The site on this target, a DUF3168 domain-containing protein from Lactobacillales, poses a mixed chemical problem. Aliphatic side chains and an exposed tryptophan lie among many aspartates and glutamates, so a binder has to cover nonpolar surface while accommodating carboxylates that are costly to strip of water. All structures and binding effects described here are inferred by computation, not observed.

Target sequence: MNIETRVYKLLTASDIPNLLNSIRGSVIPEEDGIWKHDIPETFRKKELAPFIRINPVYEGDYDYSDDSAMSEEQRVQISYWCKTDTQAYQIKQMLDDVLKVNDFTNYTANETPRYKDTDIDLLINHRKYRFFDWESEEENKYGNKNSKNWVR

Starting binder: SEEMRRALEARLAALEAEKERLKKQIMPVRRRIRELRAEGTPEAKKEIKKLEKEKAKLYAQLEVTKAQMLTVVAMLFQ

Predicted starting complex, target first:
Amino acid sequence: MNIETRVYKLLTASDIPNLLNSIRGSVIPEEDGIWKHDIPETFRKKELAPFIRINPVYEGDYDYSDDSAMSEEQRVQISYWCKTDTQAYQIKQMLDDVLKVNDFTNYTANETPRYKDTDIDLLINHRKYRFFDWESEEENKYGNKNSKNWVR
Amino acid sequence: SEEMRRALEARLAALEAEKERLKKQIMPVRRRIRELRAEGTPEAKKEIKKLEKEKAKLYAQLEVTKAQMLTVVAMLFQ
Repeated sequence: MNIETRVYKLLTASDIPNLLNSIRGSVIPEEDGIWKHDIPETFRKKELAPFIRINPVYEGDYDYSDDSAMSEEQRVQISYWCKTDTQAYQIKQMLDDVLKVNDFTNYTANETPRYKDTDIDLLINHRKYRFFDWESEEENKYGNKNSKNWVR
Repeated sequence: SEEMRRALEARLAALEAEKERLKKQIMPVRRRIRELRAEGTPEAKKEIKKLEKEKAKLYAQLEVTKAQMLTVVAMLFQ
């Protein structure tokens, strides 16, 4: 299972689709508002915000017994479009919390974390998350300083 | 209410601790399986079968804990 599909399953198994629907004020028929690779053109519209895109950044992969697709490190970028800074903050908070449950943590300061997507007049936001396998986390000492307390 | 929120945050912290406890139980089982595979004896293969069952039980518990954490996260955002 590739990293973007793994992350897609994590996000869709959480309350994130409900959060997106709540912010939007409606449900997109037969869709959760989350896509791998690209937002389809039929859904890439201001009135359908917010929506989320998942892209792989790095996929270290080794087959270790029945833990196929387990790797020492996997990295993704999650991009989300929304109308306001308040909406961006809400989505960020749930993304961080949901992904932390599965040992994905935000790992980079983004110099341009938010800017206007002028094609559709929405704020676009980028966050990068990293997963280390548990044995690799023990060998990599810097992970402890990046642990977050649960905050709401 | 504020009291409910504090209870949910305490619940989430307890679940995080349980998740970490399960991870600490799983890691030695994974290491032991690797050691036994390196031995390659019939006795080692028999022990691997027992450890794979133990590992599967621990991962199932971990998935339950993660699902409970996701439920609490959802409640905190309401």

The binder has two helices. The first presents mostly basic and nonpolar residues to the target's Asp103 and the stretch from Asp133 to Glu138. The second runs from the target's Trp134 past Val101 to Gln93. Each step is made on, and compared with, the best design so far, called the incumbent.

Step 1 introduces R30K, which would probably improve binding. In the first helix, Arg30 forms a salt bridge with the target's Asp133, whereas Lys30 pairs with Glu135. The binder's Tyr59 gains a hydrogen bond and packing with Glu135 too, while its Lys23 and Arg34 lose bridges to the target's Glu137 and Glu135, respectively. The mixed exchange does not clearly explain the gain. R30K is carried forward.

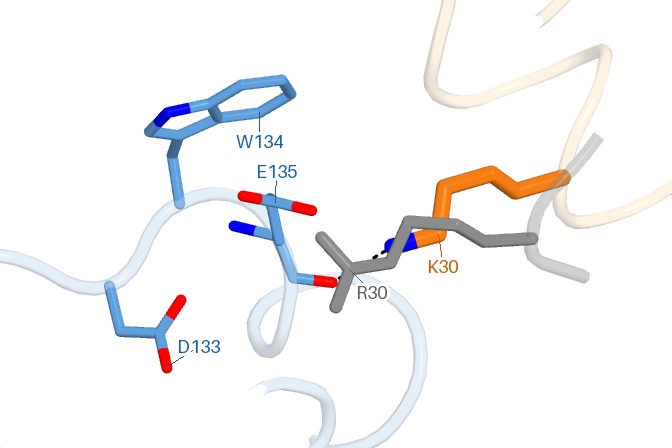
R30K beside the target's Asp133, Trp134 and Glu135, with the old side chain in gray, the new one in orange and target residues in blue. Here and below, any dashes link polar atoms that lie close in one sampled model; the text goes by what most predictions agree on, which may be fewer bonds.

Step 2 makes L70G, and modeling suggests a large loss of affinity. Leu70, in the second helix, rests on the target's Val98 and Val101; glycine only grazes Val101, and the pose shifts. Lost nonpolar packing and the poor helix propensity of glycine may both contribute. The incumbent stays.

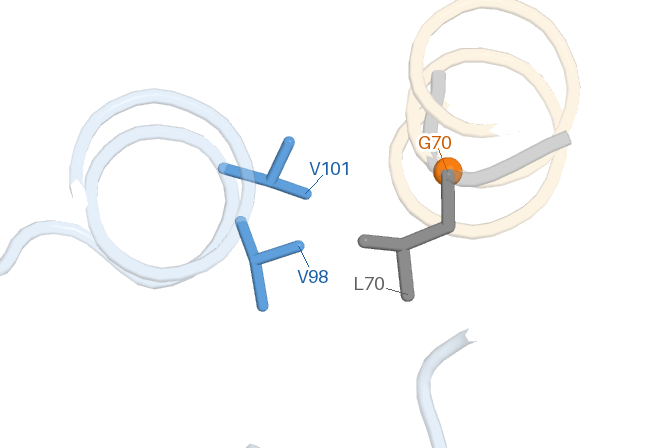
L70G with the target's Val98 and Val101.

Step 3 combines Y59D, M69V, L70F and A74L, which appear to impair predicted binding severely. No reliable pose emerges. The original side chains pack on the target's Trp134, Glu135, Val98, Val101 and Asp15. The new Asp59 would bring a negative charge near Glu135, but no single substitution can be blamed.

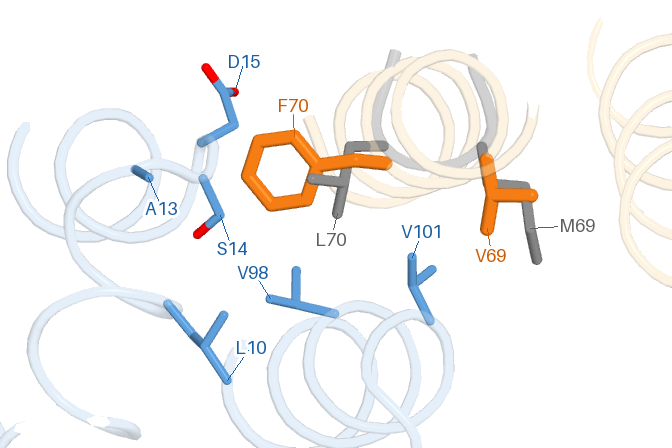
L70F and M69V laid onto the incumbent's pose, with the target's Leu10, Ala13, Ser14, Asp15, Val98 and Val101.

With F77L in step 4, binding would probably be badly compromised. Phe77, near the end of the second helix, lies against the target's Gln93 and Met94, while leucine makes only glancing contact with Gln93 and Asp97. The pose shifts, and the binder's Lys19, Lys30 and Tyr59 each lose a polar contact. Hydrophobicity alone seems insufficient here without the reach and flat face of the ring.

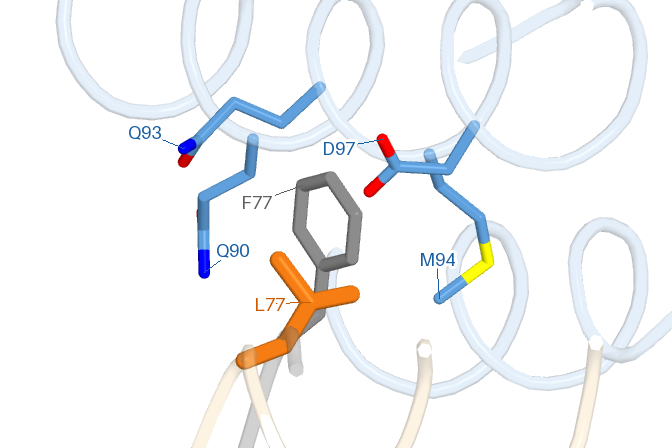
F77L with the target's Gln90, Gln93, Met94 and Asp97.

Step 5 brings E16K, M27R, L62A and F77D, and the modeled binder loses much of its affinity. It cannot be placed with confidence. Met27 and Leu62 had both packed on the target's Trp134, and Asp77 would put a carboxylate near the target's Asp97 in place of a ring. These are plausible liabilities, although their shares are unknown.

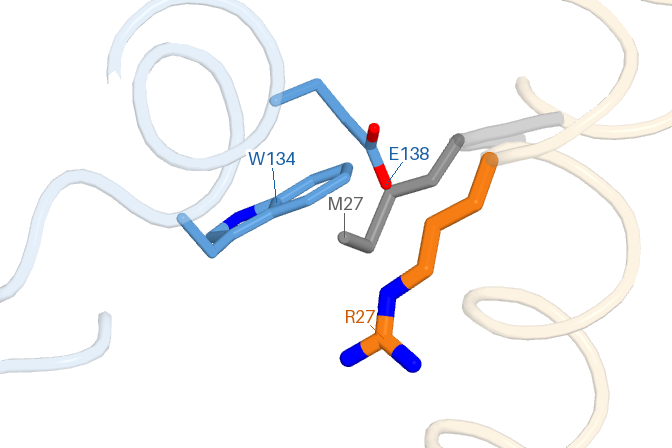
M27R laid onto the incumbent's pose, with the target's Trp134 and Glu138.

In step 6, K23R appears to weaken predicted binding sharply. Lys23, in the first helix, both bridges to the target's Asp103 and packs on Trp134. Arginine keeps only the packing. In the shifted pose, the binder's Tyr59 leaves Trp134 and its Lys30 gives up Glu135, despite new polar contacts elsewhere. The charge is unchanged, so the longer, broader side chain may simply fit poorly.

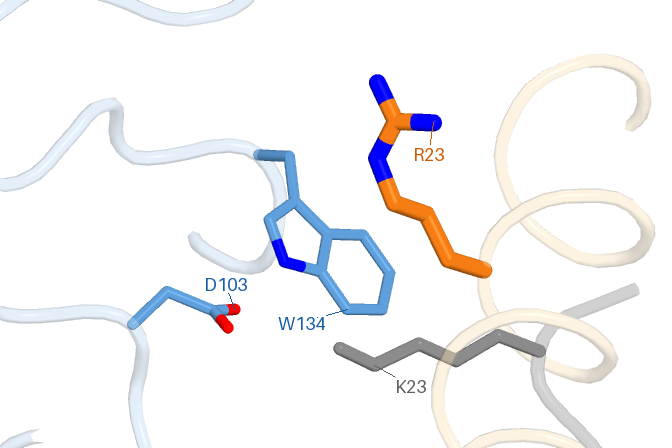
K23R with the target's Asp103 and Trp134.

Step 7 joins K30R, V64T, V73I and F77Y, and binding would probably be improved. Tyr77 keeps the ring packing on the target's Gln93 and Met94 and adds hydrogen bonds to their backbone and to Asp97. Ile73, one carbon larger than valine, reaches the target's Val98 as well as Asp97. The restored Arg30 bridges both Asp133 and Glu135, and position 64 has no lasting contact before or after.

As the pose shifts, the binder's Arg34 regains the target's Glu135, Tyr59 lets go of it, and Lys66 gains a hydrogen bond to the target's Asn102. The credit cannot be divided among the substitutions. All four are carried forward in the new incumbent.

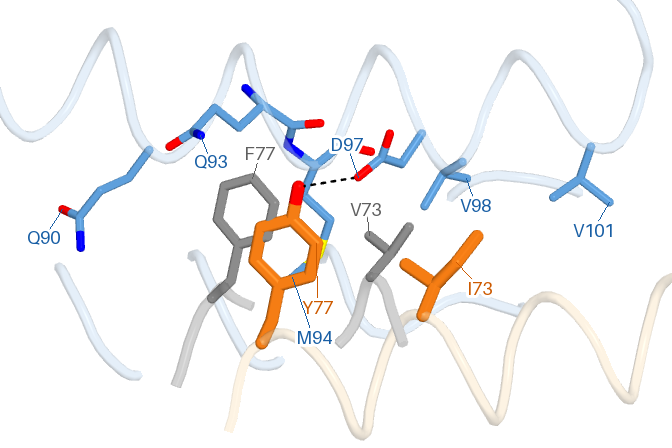
F77Y and V73I with the target's Gln90, Gln93, Met94, Asp97, Val98 and Val101.

Upon R34M in step 8, modeling suggests that the binder roughly retains its affinity. Arg34, in the first helix, gives up its bridge to the target's Glu135, and methionine only brushes Glu139. In the shifted pose, the binder's Tyr59 takes up Glu135 and Arg30 trades Asp133 for Glu139, which may compensate. The incumbent keeps Arg34.

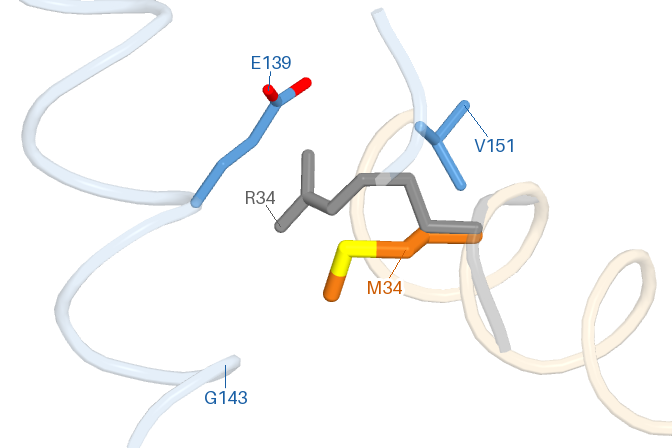
R34M with the target's Glu139, Gly143 and Val151, the old binder laid onto the new pose.

Step 9 applies K19R, R30S, R34F and Y59M, which appear to cut predicted binding drastically. The model settles on no dependable arrangement. Both arginines facing the target's Asp133 and Glu135 are gone, along with the tyrosine on Trp134 and the lysine at Asp103. Losing both arginine charges may be costly, but that effect is not isolated.

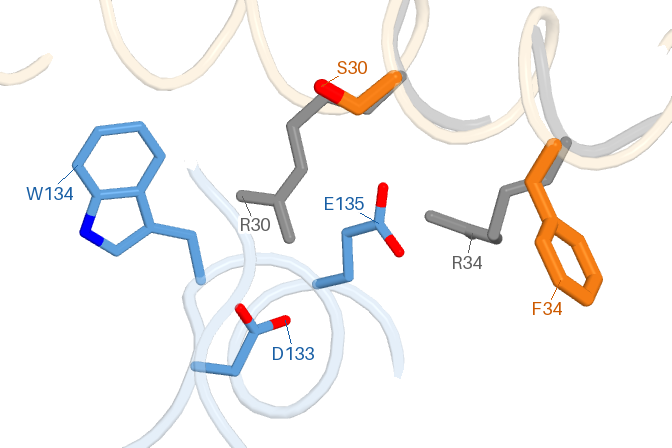
R30S and R34F laid onto the incumbent's pose, with the target's Asp133, Trp134 and Glu135.

With K66M in step 10, binding would probably be far weaker. Lys66, in the second helix, lays its chain on the target's Val101 and Asn102 and hydrogen-bonds to the latter. Methionine instead meets the target's Glu73 and Phe132 in a different pose. The terminal amine, which methionine lacks, may help hold the helix in register.

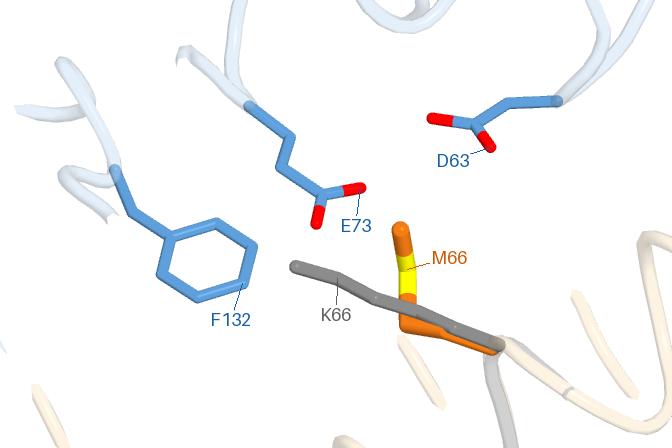
K66M with the target's Asp63, Glu73 and Phe132, the old binder laid onto the new pose.

Step 11 makes Y77N, and modeling suggests a loss of affinity. Asparagine scarcely reaches the target's Asp97 and keeps none of the tyrosine's packing or hydrogen bonds. The pose shifts, and the binder's Arg30 and Arg34 each lose a salt bridge. A short polar side chain seems unable to stand in for a polar group carried on a ring.

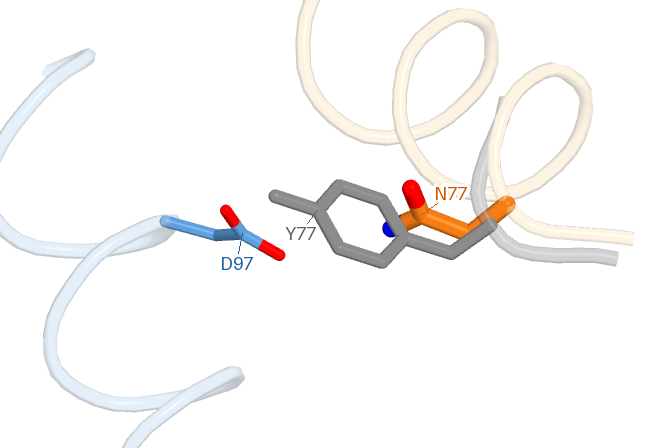
Y77N with the target's Asp97, the old binder laid onto the new pose.

In step 12, K19Q, K24Y, I26F and M69Y appear to impair predicted binding greatly. Lys19 had bridged to the target's Asp103 and bonded to the backbone of Lys100 and Val101; glutamine keeps only a hydrogen bond to Asp103. In a different pose, Tyr24 bonds to the target's Glu73 and Arg130, Phe26 packs on Phe132, Trp134 and Glu138, and Tyr69 covers Lys100 and Val101. The new aromatic contacts do not seem to replace what the old arrangement offered.

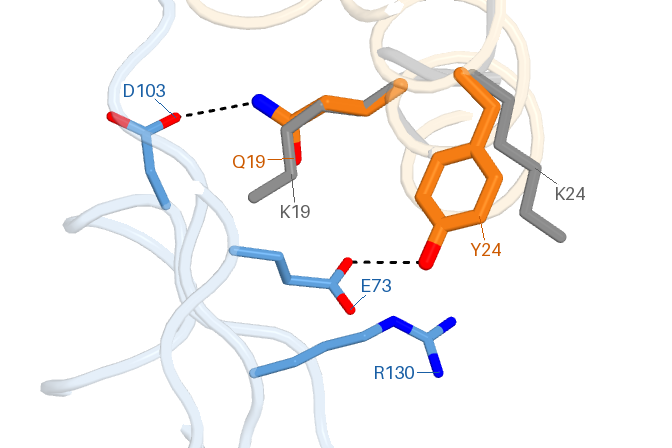
K19Q and K24Y with the target's Glu73, Asp103 and Arg130, the old binder laid onto the new pose.

Step 13 combines E20H, K66W, A74K and Y77N, and binding would probably suffer heavily. No credible pose is found. Replacing Glu20 removes a like charge near the target's Asp103, but the set also removes the amine at Asn102 and the ring at Gln93 and Met94. Both of those removals were unfavorable in single substitutions.

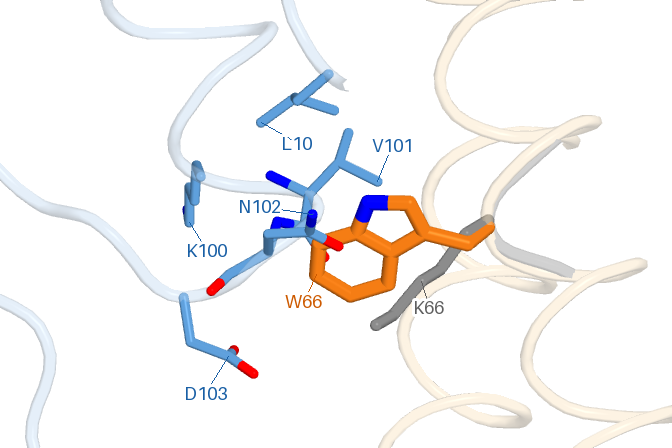
K66W laid onto the incumbent's pose, with the target's Leu10, Lys100, Val101, Asn102 and Asp103.

Upon Y59W, M69L, L70E and Y77W in step 14, modeled affinity falls steeply. The binder's placement is unresolved. Leu70 in the incumbent sits among the target's Leu10, Ala13, Ser14, Val98 and Val101, a largely nonpolar setting likely to disfavor glutamate. The two tryptophans also add bulk and lack the tyrosine hydroxyls, so several causes are possible.

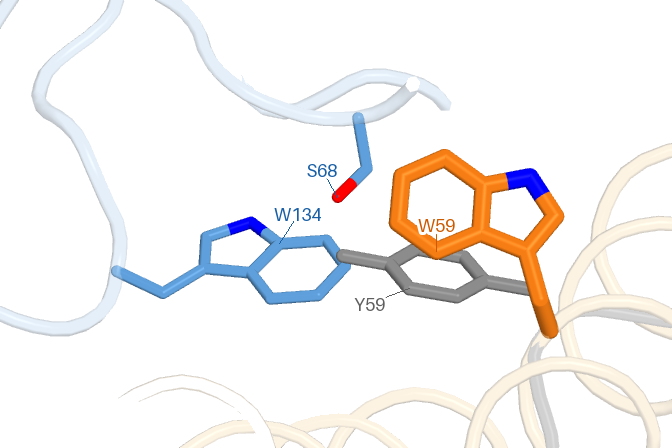
Y59W laid onto the incumbent's pose, with the target's Ser68 and Trp134.

In step 15, R30H appears to impair predicted binding. Histidine, shorter and mostly neutral, makes only marginal contact with the target's Glu135, where arginine bridged both that residue and Asp133. The pose shifts, Arg34 loses its bridge, and Leu70 withdraws from the target's Leu10 and Ala13. Together with step 1, this suggests a preference for a long cation, whether lysine or arginine.

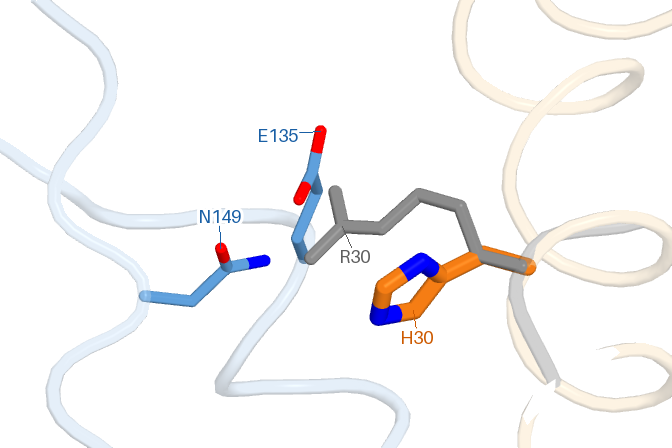
R30H with the target's Glu135 and Asn149, the old binder laid onto the new pose.

Step 16 introduces E16Y, R37L, L62M and I73S, which would probably compromise binding severely. Tyr16 gains packing on the target's Lys100, but Met62 largely slips off Trp134 and Leu37 loses a faint contact with the target's Asp66. Ser73 trades packing on Asp97 and Val98 for a hydrogen bond to Asp97. The pose shifts, and reduced nonpolar contact at binder positions 62 and 73 is one possible cause.

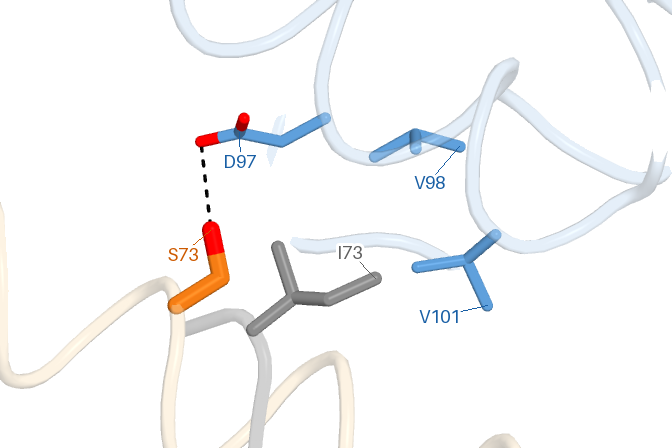
I73S with the target's Asp97, Val98 and Val101.

Step 17 makes E20P, K23W, R37L and A74P, and modeling suggests a major loss of affinity. No trustworthy pose results. Proline lacks the backbone amide hydrogen that a helix uses, and here one enters each helix. Trp23 also cannot form the lysine's salt bridge with the target's Asp103. Either problem could contribute.

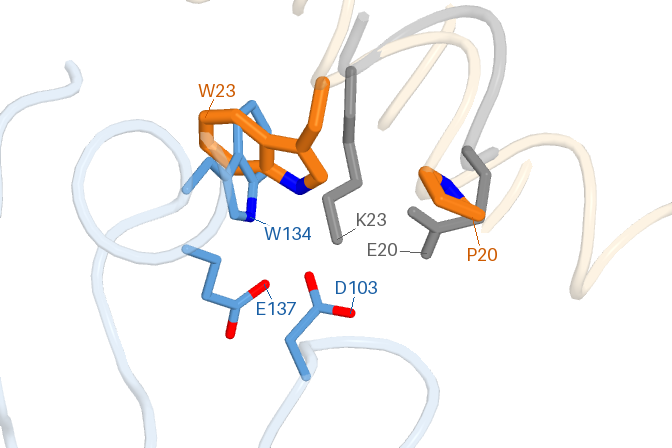
K23W and E20P laid onto the incumbent's pose, with the target's Asp103, Trp134 and Glu137.

In step 18, K19E appears to damage predicted binding severely. This substitution alone leaves the binder without a reliable pose. The lysine amine serves the target's Asp103 and the backbone carbonyls of Lys100 and Val101. Glutamate cannot donate those hydrogen bonds and would probably be repelled by Asp103.

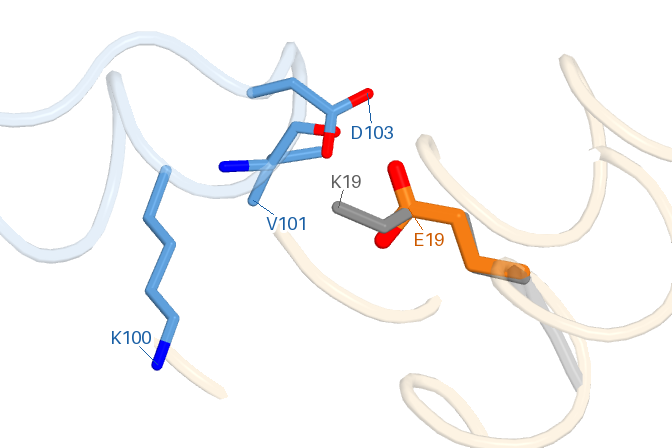
K19E laid onto the incumbent's pose, with the target's Lys100, Val101 and Asp103.

Step 19 combines R6K, P28A, I73V and Y77R, and binding would probably be weaker. Binder positions 6 and 28 have no persistent contacts in either form, and Val73 no longer reaches the target's Val98. Arg77 packs on Gln93 and bridges to Asp97, but loses Met94 and the backbone hydrogen bonds as the pose shifts. The new ion pair does not seem to offset the combined losses.

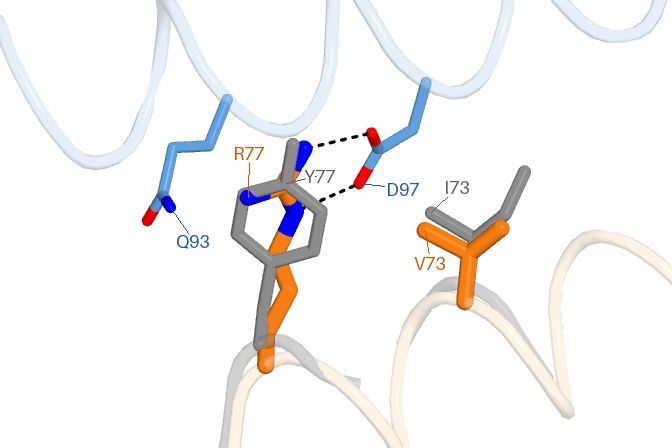
Y77R and I73V with the target's Gln93 and Asp97, the old binder laid onto the new pose.

The best design overall is that of step 7. Because position 30 returns to arginine, it differs from the start only by V64T, V73I and F77Y. Its interface is modeled with confidence, and its predicted binding is far better than that of the starting binder.

Final binder: SEEMRRALEARLAALEAEKERLKKQIMPVRRRIRELRAEGTPEAKKEIKKLEKEKAKLYAQLETTKAQMLTVIAMLYQ

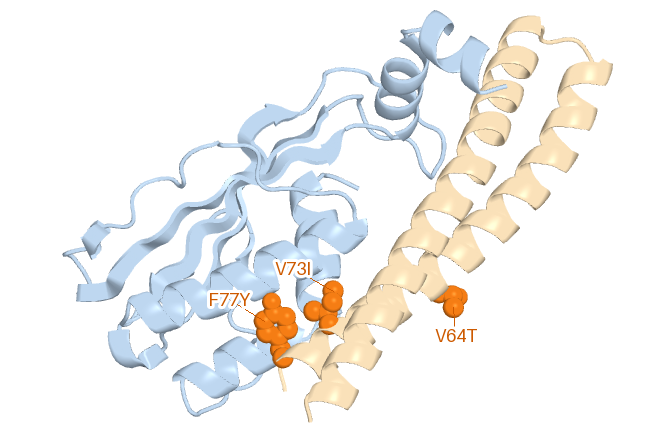
The whole final complex, with the target in pale blue, the binder in pale orange and the side chains that differ from the start as orange spheres.

For this target, the predictions favor lysine at binder positions 19 and 23, facing the target's Asp103, and at 66, beside Asn102. They favor a long cation at position 30 for Asp133 and Glu135, while the charge at 34 looks dispensable. Position 70 suits a leucine against the target's Val98 and Val101, and position 77 a phenylalanine or tyrosine ring against Gln93 and Met94. The best design pairs Tyr77 with Ile73 and covers the target's Trp134 with Ile26, Met27, Tyr59 and Leu62, although the benefit of each is not isolated.

The predictions disfavor an acid at binder position 19, arginine at 23, histidine at 30, methionine at 66, glycine at 70 and nonaromatic side chains at 77. On general grounds, new prolines within the helices and charges in the nonpolar patch are also best avoided.